# Substitutions in a nanobody directed at CcmA

An exposed isoleucine, set among charged and polar side chains on a stretch of β-strands, distinguished the site examined on the bacterial cell shape determination protein CcmA.

The target sequence was: MTKPERDTAEGAISLIAPGMKIVGDCETDGTIRIEGRIEGTIRAGKSVVVGRSGEVIGDVFTQDAVISGRVSGNITAESRLELQATCDIQGELRSRRVQLDEGARFNGQVHMEEAGGSRVIKPALRPSETSAAASNPESPPAGG

The starting binder, a nanobody, was: EVQLVESGGGLVQAGGSLRLSCVASGIAVEDNIMAWYRQPPGNERDWVATIYGSIRVYADSVKGRFTVSRDNAKNTLYLQMNSLEPEDTATYYCWDRDNNIWGQGTLVTVSS

Backbone model:
């Protein structure tokens, strides 16, 4: 059944500082905070935080994710995904719960498996992602 | 100065294949984060794939059917599209993320 959360290396936090670049996969049982750049797959047992200056090129697998920076790839946050106002994501998102802050930018699909079946949510491209090519009328779903 | 020109689009039957090309000038494609997007008729532009270094990531809807690659000597990106479905009908765009420059697009129509 359930094990107490104190049986793991809880609170272990790996920090990828601004200016650091990692090419390869990163795995932790705990949390990773990314303020630098990772080119590869990230697996974190508890959470992934991509800070405002952080960048990930690759896929992310975790329980909880908070994204303020850039991600190019797919994000699977099994429990919760929070997209903050400064995020810029190209990829697909999977989570039981998705929170979208005003200003969040992403281009791709959001797959939520809970609460009424799967609904594909396609946010409109923000002006900062458009090169003045075709902009479509935007209709991002409110509240996800 | 930076320009991206897509080609290779056309009409193809479901189950068929196409290879799109994106010829770049003003940048070296191996140095930049490059992506393919598509815009289905009457819809928003959707991400398809990103390529950088040895990294290739794909939207789930195309994974296993589409392959992104590049030829550095020709300064060209490719999108190999196999097992095409009518839902793949769209204008396909090449994007230089680092300079935020888009190509003009190439139309792919997949008929039943």
């Amino acid at each position: 059944m359930t094990k107490p959360e104190r049986d793991t290396a809880e609170g272990a936090i790996s920090l990828i500082a601004p200016g650091m670049k990692i090419v390869g996969d990163c795995e932790t049982d705990g949390t990773i905070r990314i303020e630098g750049r990772i080119e590869g797959t990230i697996r974190a047992g508890k959470s992934v935080v991509v800070g405002r200056s952080g960048e990930v090129i690759g896929d992310v697998f975790t329980q909880d994710a908070v994204i303020s920076g850039r991600v190019s790839g797919n994000i699977t946050a099994e429990s919760r995904l929070e997209l903050q106002a400064t995020c810029d994501i190209q990829g697909e998102l999977r989570s039981r719960r998705v929170q979208l802050d005003e200003g969040a930018r992403f281009n791709g699909q959001v797959h939520m498996e809970e609460a009424g079946g799967s609904r594909v949510i396609k946010p409109a491209l923000r002006p900062s992602e458009t090169s003045a090519a075709a902009s479509n009328p935007e209709s991002p779903p409110a509240g996800g | 100065e930076v320009q991206l020109v897509e080609s290779g689009g056309g009409l193809v039957q479901a189950g068929g294949s196409l290879r799109l090309s994106c010829v770049a000038s003003g940048i070296a494609v191996e140095d930049n984060i490059m992506a393919w997007y598509r815009q289905p008729p009457g819809n928003e532009r959707d991400w398809v794939a990103t390529i950088y270094g040895s990294i290739r990531v794909y939207a789930d809807s195309v994974k296993g059917r589409f392959t992104v690659s590049r030829d550095n000597a020709k300064n060209t990106l490719y999108l190999q599209m196999n097992s095409l479905e009518p839902e793949d009908t769209a204008t396909y765009y090449c994007w230089d993320r680092d300079n935020n420059i888009w190509g003009q697009g190439t139309l792919v129509t997949v008929s039943s």

All structures and effects on binding were computed from models of the complex rather than measured. Residues were numbered sequentially along each chain, not by an antibody scheme.

In the starting model, the binder's CDR2 lay across that isoleucine, target I57, while CDR3 and several framework residues met the strands nearby. Each variant was built on, and compared with, the best design so far, called the working design.

## 1. I55Y/V57P

In CDR2, binder I55 rested against target E39 and I57, and binder V57 against target G58, D59 and G73. With I55Y/V57P present, the binder's hold was predicted to loosen greatly. No reliable binding arrangement emerged. Either the bulky tyrosine or proline's backbone constraint could have been responsible.

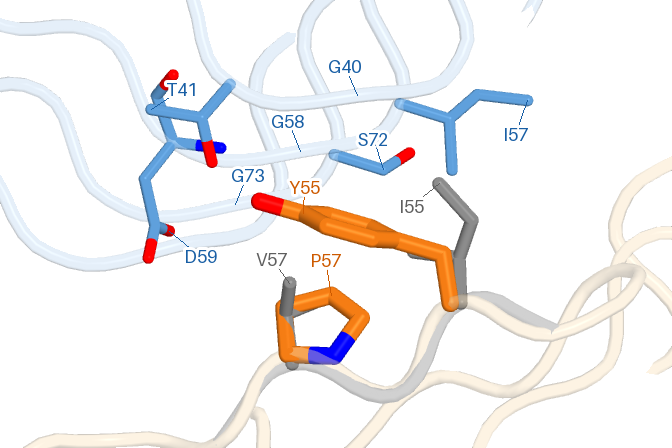
I55Y/V57P laid onto the earlier pose, with old side chains gray, new ones orange and target residues, including I57, G58 and D59, blue. These views use one predicted model apiece and draw its polar contacts as dashes; the description keeps to bonds found in a majority of the models.

## 2. Y52W

Binder Y52, also in CDR2, hydrogen-bonded to target R37 and lay against R37, E39 and I57. The Y52W substitution sharply reduced predicted affinity. The binder could not be placed with certainty, perhaps because the larger indole fitted poorly and lacked tyrosine's hydroxyl.

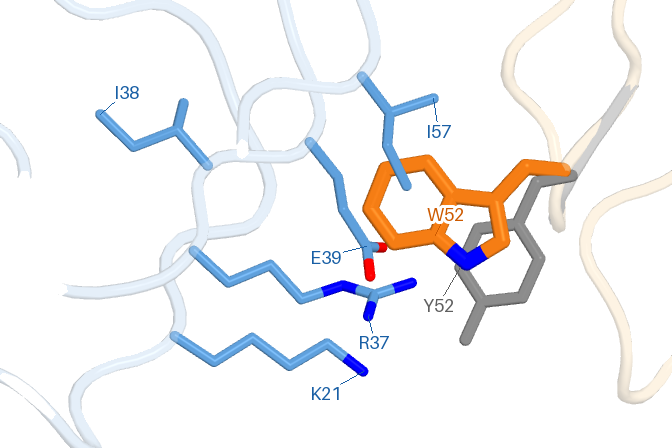
Y52W laid onto the earlier pose, beside target R37, E39 and I57.

## 3. Y52N

Y52N put a small amide in place of the same ring beside target R37, E39 and I57. Modelled binding deteriorated severely relative to the working design, and the complex was poorly defined. Since both a larger and a smaller residue had failed, the position seemed to need tyrosine's particular shape and reach.

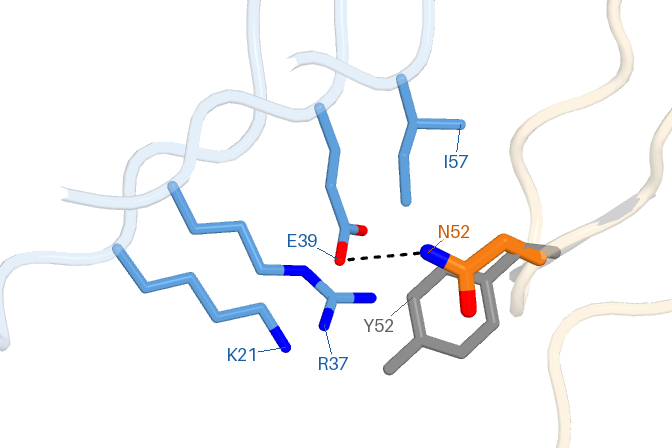
Y52N with target R37, E39 and I57.

## 4. R97Y/I101L

In CDR3, binder R97 formed a salt bridge with target E55, hydrogen-bonded to S72 and touched the similarly charged R70. Binder I101 had no consistent partner. R97Y/I101L was expected to lower affinity substantially, and gave no dependable model. Loss of arginine's polar contacts was the likelier cause, although the two substitutions were not separated.

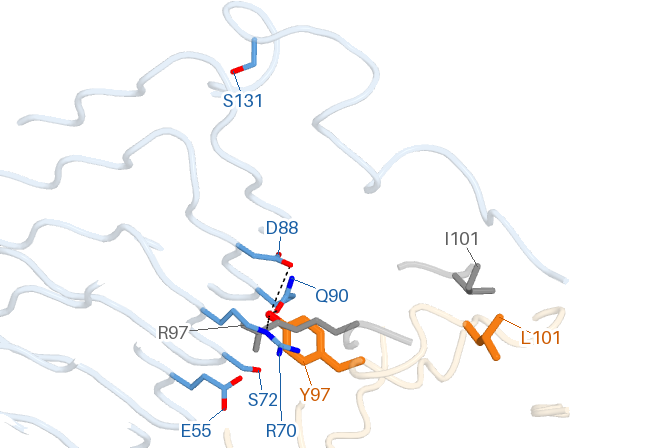
R97Y/I101L with target E55, R70, S72 and D88.

## 5. R97Y/N100Q

Tyrosine again replaced the arginine facing target E55, R70 and S72, now with glutamine at binder N100, a CDR3 residue without lasting target contact. Predicted affinity was heavily compromised, and the binder's position was unresolved. The shared R97Y substitution offered the simplest explanation for this result and the previous one.

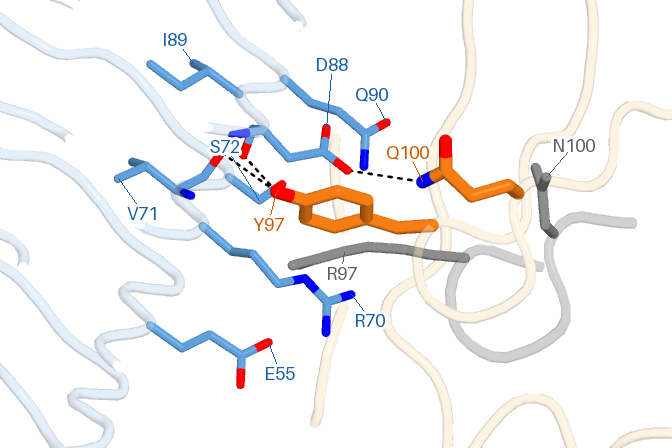
R97Y/N100Q with target E55, R70, S72 and Q90.

## 6. I55V/N100H

I55V removed one carbon from the binder side chain touching target E39 and I57, while N100H altered a position with no regular partner. With both present, the binder's hold was predicted to tighten, and this variant became the working design.

Valine kept both contacts, but the binder shifted. Its R97 exchanged the salt bridge with target E55 for one with D88 and gained hydrogen bonds to the backbones of target V71 and D88. This fuller engagement of the arginine may have explained the gain, which could not be assigned to either substitution alone.

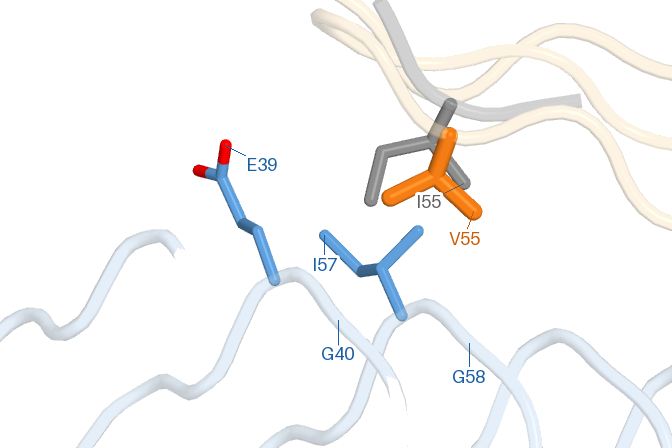
I55V with target E39, G40, I57 and G58.

## 7. Y52R/V55N

Binder Y52 and V55 together covered target E39 and I57, with the tyrosine also bonded to target R37. The Y52R/V55N pair greatly reduced computed affinity and left no trustworthy complex. Arginine may have been repelled by target R37, and asparagine was probably a poor partner for the nonpolar I57.

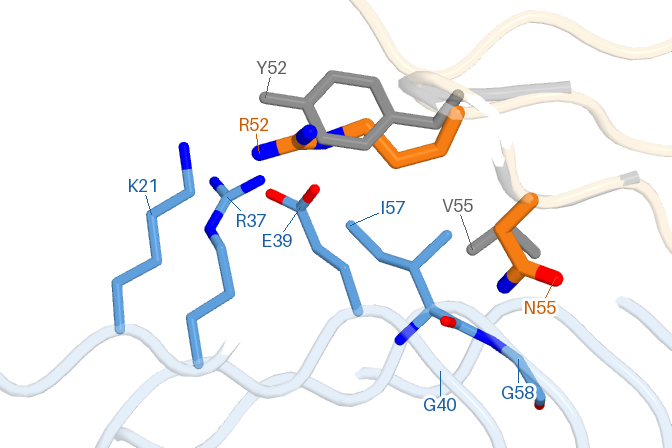
Y52R/V55N laid onto the earlier pose, near target R37, E39 and I57.

## 8. V57I

V57I added one carbon where the binder met target G58, D59 and G73. Predicted binding deteriorated against the working design. The isoleucine still touched both glycines but no longer D59. Because glycines offer little besides backbone, this surface may have suited the more compact valine.

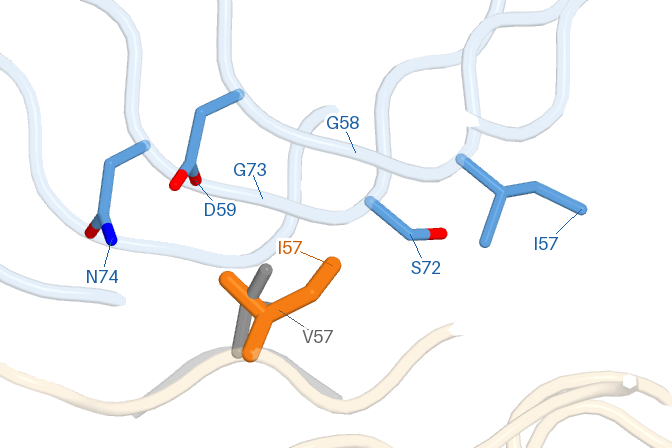
Binder V57I with target G58, D59 and G73.

## 9. Y52H

Y52H offered a smaller aromatic ring to the tyrosine's partners, target R37, E39 and I57. This substitution was expected to lower affinity markedly. In a shifted pose, histidine still hydrogen-bonded to R37 and touched I57, but lost the close packing against R37 and E39. A ring and a hydrogen bond were apparently insufficient without tyrosine's broader coverage.

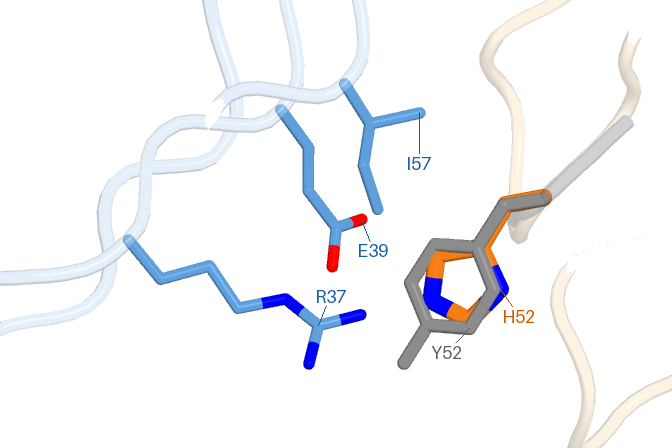
Y52H with target R37, E39 and I57.

## 10. Y52E/D98E

Glutamate replaced both binder Y52, beside target R37, E39 and I57, and binder D98, a CDR3 residue salt-bridged to target R70. Predicted affinity was compromised, though less severely than in the other variants at position 52.

Binder E52 formed a salt bridge with target R37 and touched I57, whereas binder E98 had no stable partner. The binder moved, gaining contacts that included a salt bridge from its K63 to target D59, and losing others, including the bond from its R97 to the target V71 backbone. The new charge pairs may have partly offset the missing ring and R70 bridge.

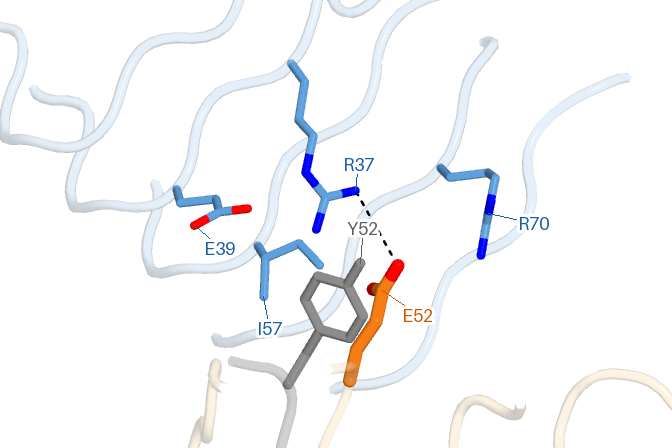
Y52E with target R37, E39, I57 and R70.

## 11. R97L

Binder R97 now paired with target D88, hydrogen-bonded to S72 and the V71 and D88 backbones, and lay along R70 and Q90. With R97L present, the hold on the target was predicted to loosen drastically. No convincing docked arrangement remained. This single substitution isolated the arginine's importance, probably because leucine could supply neither its charge nor its hydrogen bonds.

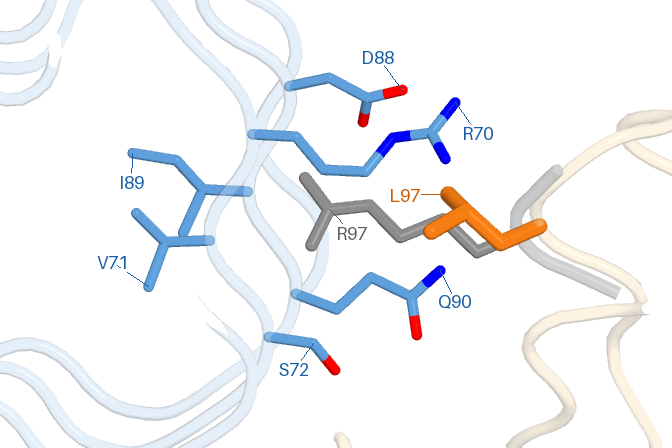
R97L with target R70, V71, S72 and D88.

## 12. R97I/D98Q

This variant neutralised the adjacent binder residues that formed salt bridges with target D88 and R70. The R97I/D98Q pair strongly reduced predicted affinity, and the binding mode became uncertain. Removing the arginine could have been sufficient, so the effect of D98Q remained unknown.

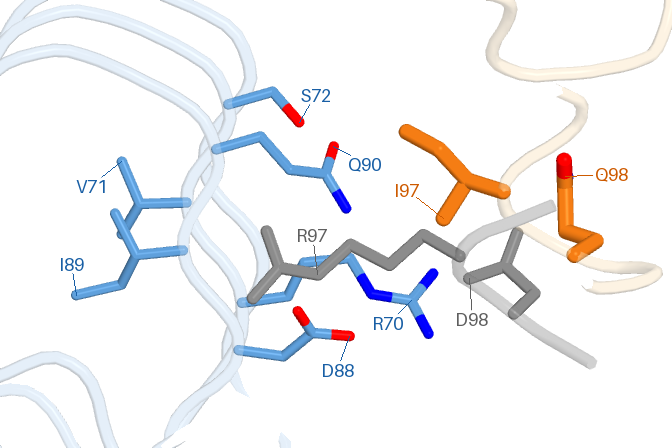
R97I/D98Q with target R70, S72 and D88.

## 13. W95T

Binder W95, in CDR3, leaned on target Q90, and W95T replaced its indole with a small polar side chain. Modelled binding improved over the working design, and the substitution was carried forward. Threonine made no persistent target contact, but the pose changed. Removing bulk may have let the binder settle more favourably, although the contacts did not establish this.

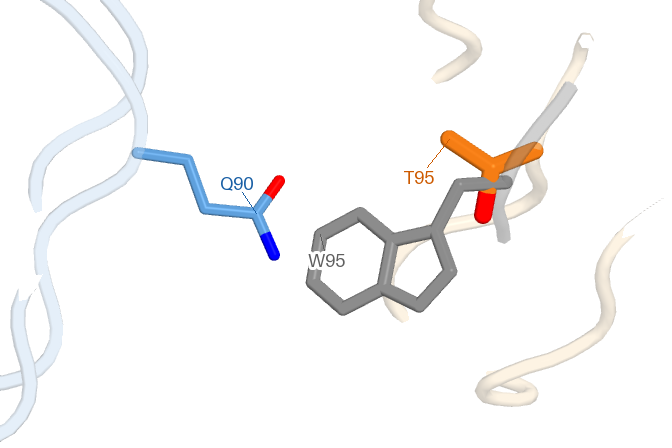
W95T with target Q90.

## 14. V57A/R97M

V57A shortened the binder residue over target G58, D59 and G73, while R97M replaced the arginine bonded to target V71, S72 and D88. Together they were expected to lower affinity steeply, and no credible placement was found. Methionine's length probably could not compensate for the missing guanidinium group, and alanine may also have sacrificed packing.

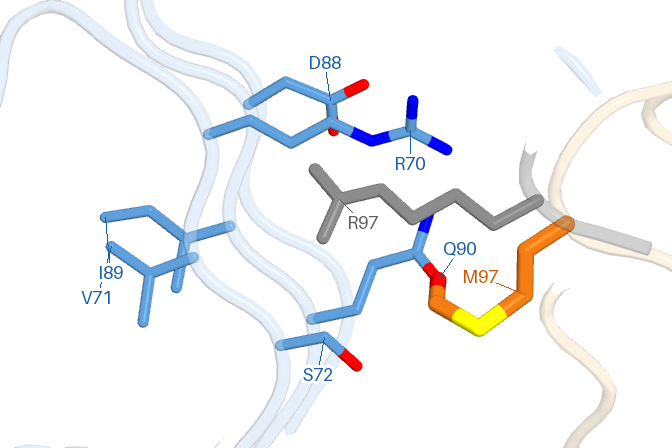
R97M with target V71, S72, D88 and Q90.

## 15. I101W

I101W enlarged a binder CDR3 residue that had no sustained contact with the target. Predicted affinity was improved, and the substitution was retained.

Tryptophan likewise found no regular partner, but the binder repositioned. Its W47 gained contact with target Q90, and its R97 gained a backbone hydrogen bond to the same residue. Contacts from binder W47 to target G73 and from binder A59 to target E92 were lost, and binder D98 approached the like-charged target D88. The benefit therefore appeared indirect.

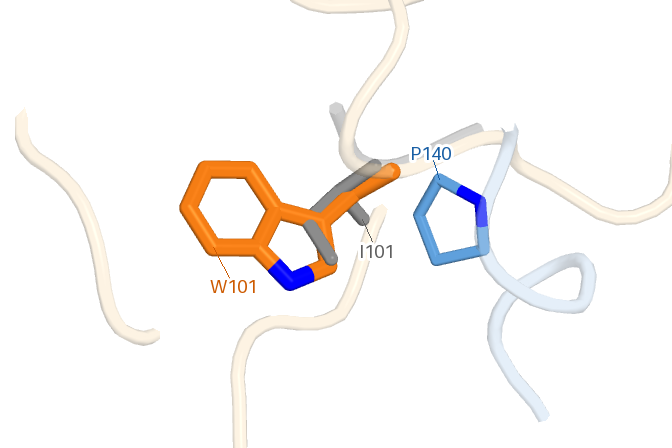
I101W near target P140, with the old binder laid onto the new pose.

## The resulting design and the preferences of the site

The best design carried I55V/W95T/N100H/I101W. It was predicted to bind far better than the starting nanobody, and its interface was modelled with confidence.

Its sequence was: EVQLVESGGGLVQAGGSLRLSCVASGIAVEDNIMAWYRQPPGNERDWVATIYGSVRVYADSVKGRFTVSRDNAKNTLYLQMNSLEPEDTATYYCTDRDNHWWGQGTLVTVSS

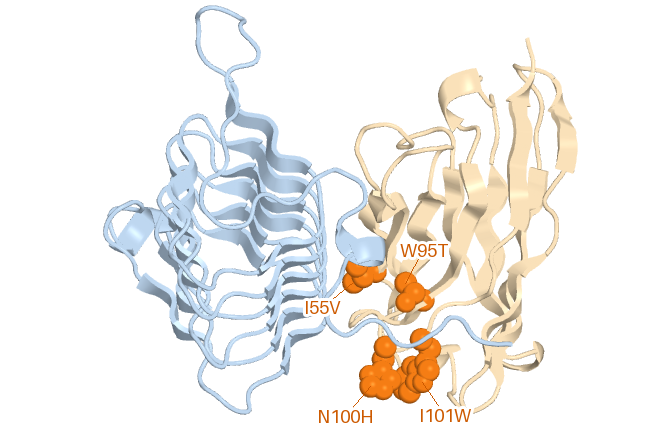
The final complex, with the target pale blue, the binder pale orange and side chains that differ from the start as orange spheres.

The predictions chiefly favoured two binder residues. Tyrosine at 52 covered target E39 and I57 while hydrogen-bonding to R37, and arginine at 97 engaged target D88, S72 and the V71 backbone. Every variant that replaced either fared worse. Compact valines suited binder positions 55 and 57, and aspartate at 98 paired with target R70, although of these three only 57 was varied alone.

Untested residues completed the modelled interface. Among them, binder Y37, W47 and T50 converged on target Q90, binder Y58 made a backbone hydrogen bond to target N74, and binder D60 paired with target R94.

The predicted gains all accompanied shifts in pose, and the favoured threonine at 95 and tryptophan at 101 had no steady target contact of their own. The models thus favoured keeping the binder's Y52 and R97 and adjusting the residues around them, while avoiding other rings at 52, extra bulk at 57 and uncharged side chains at 97.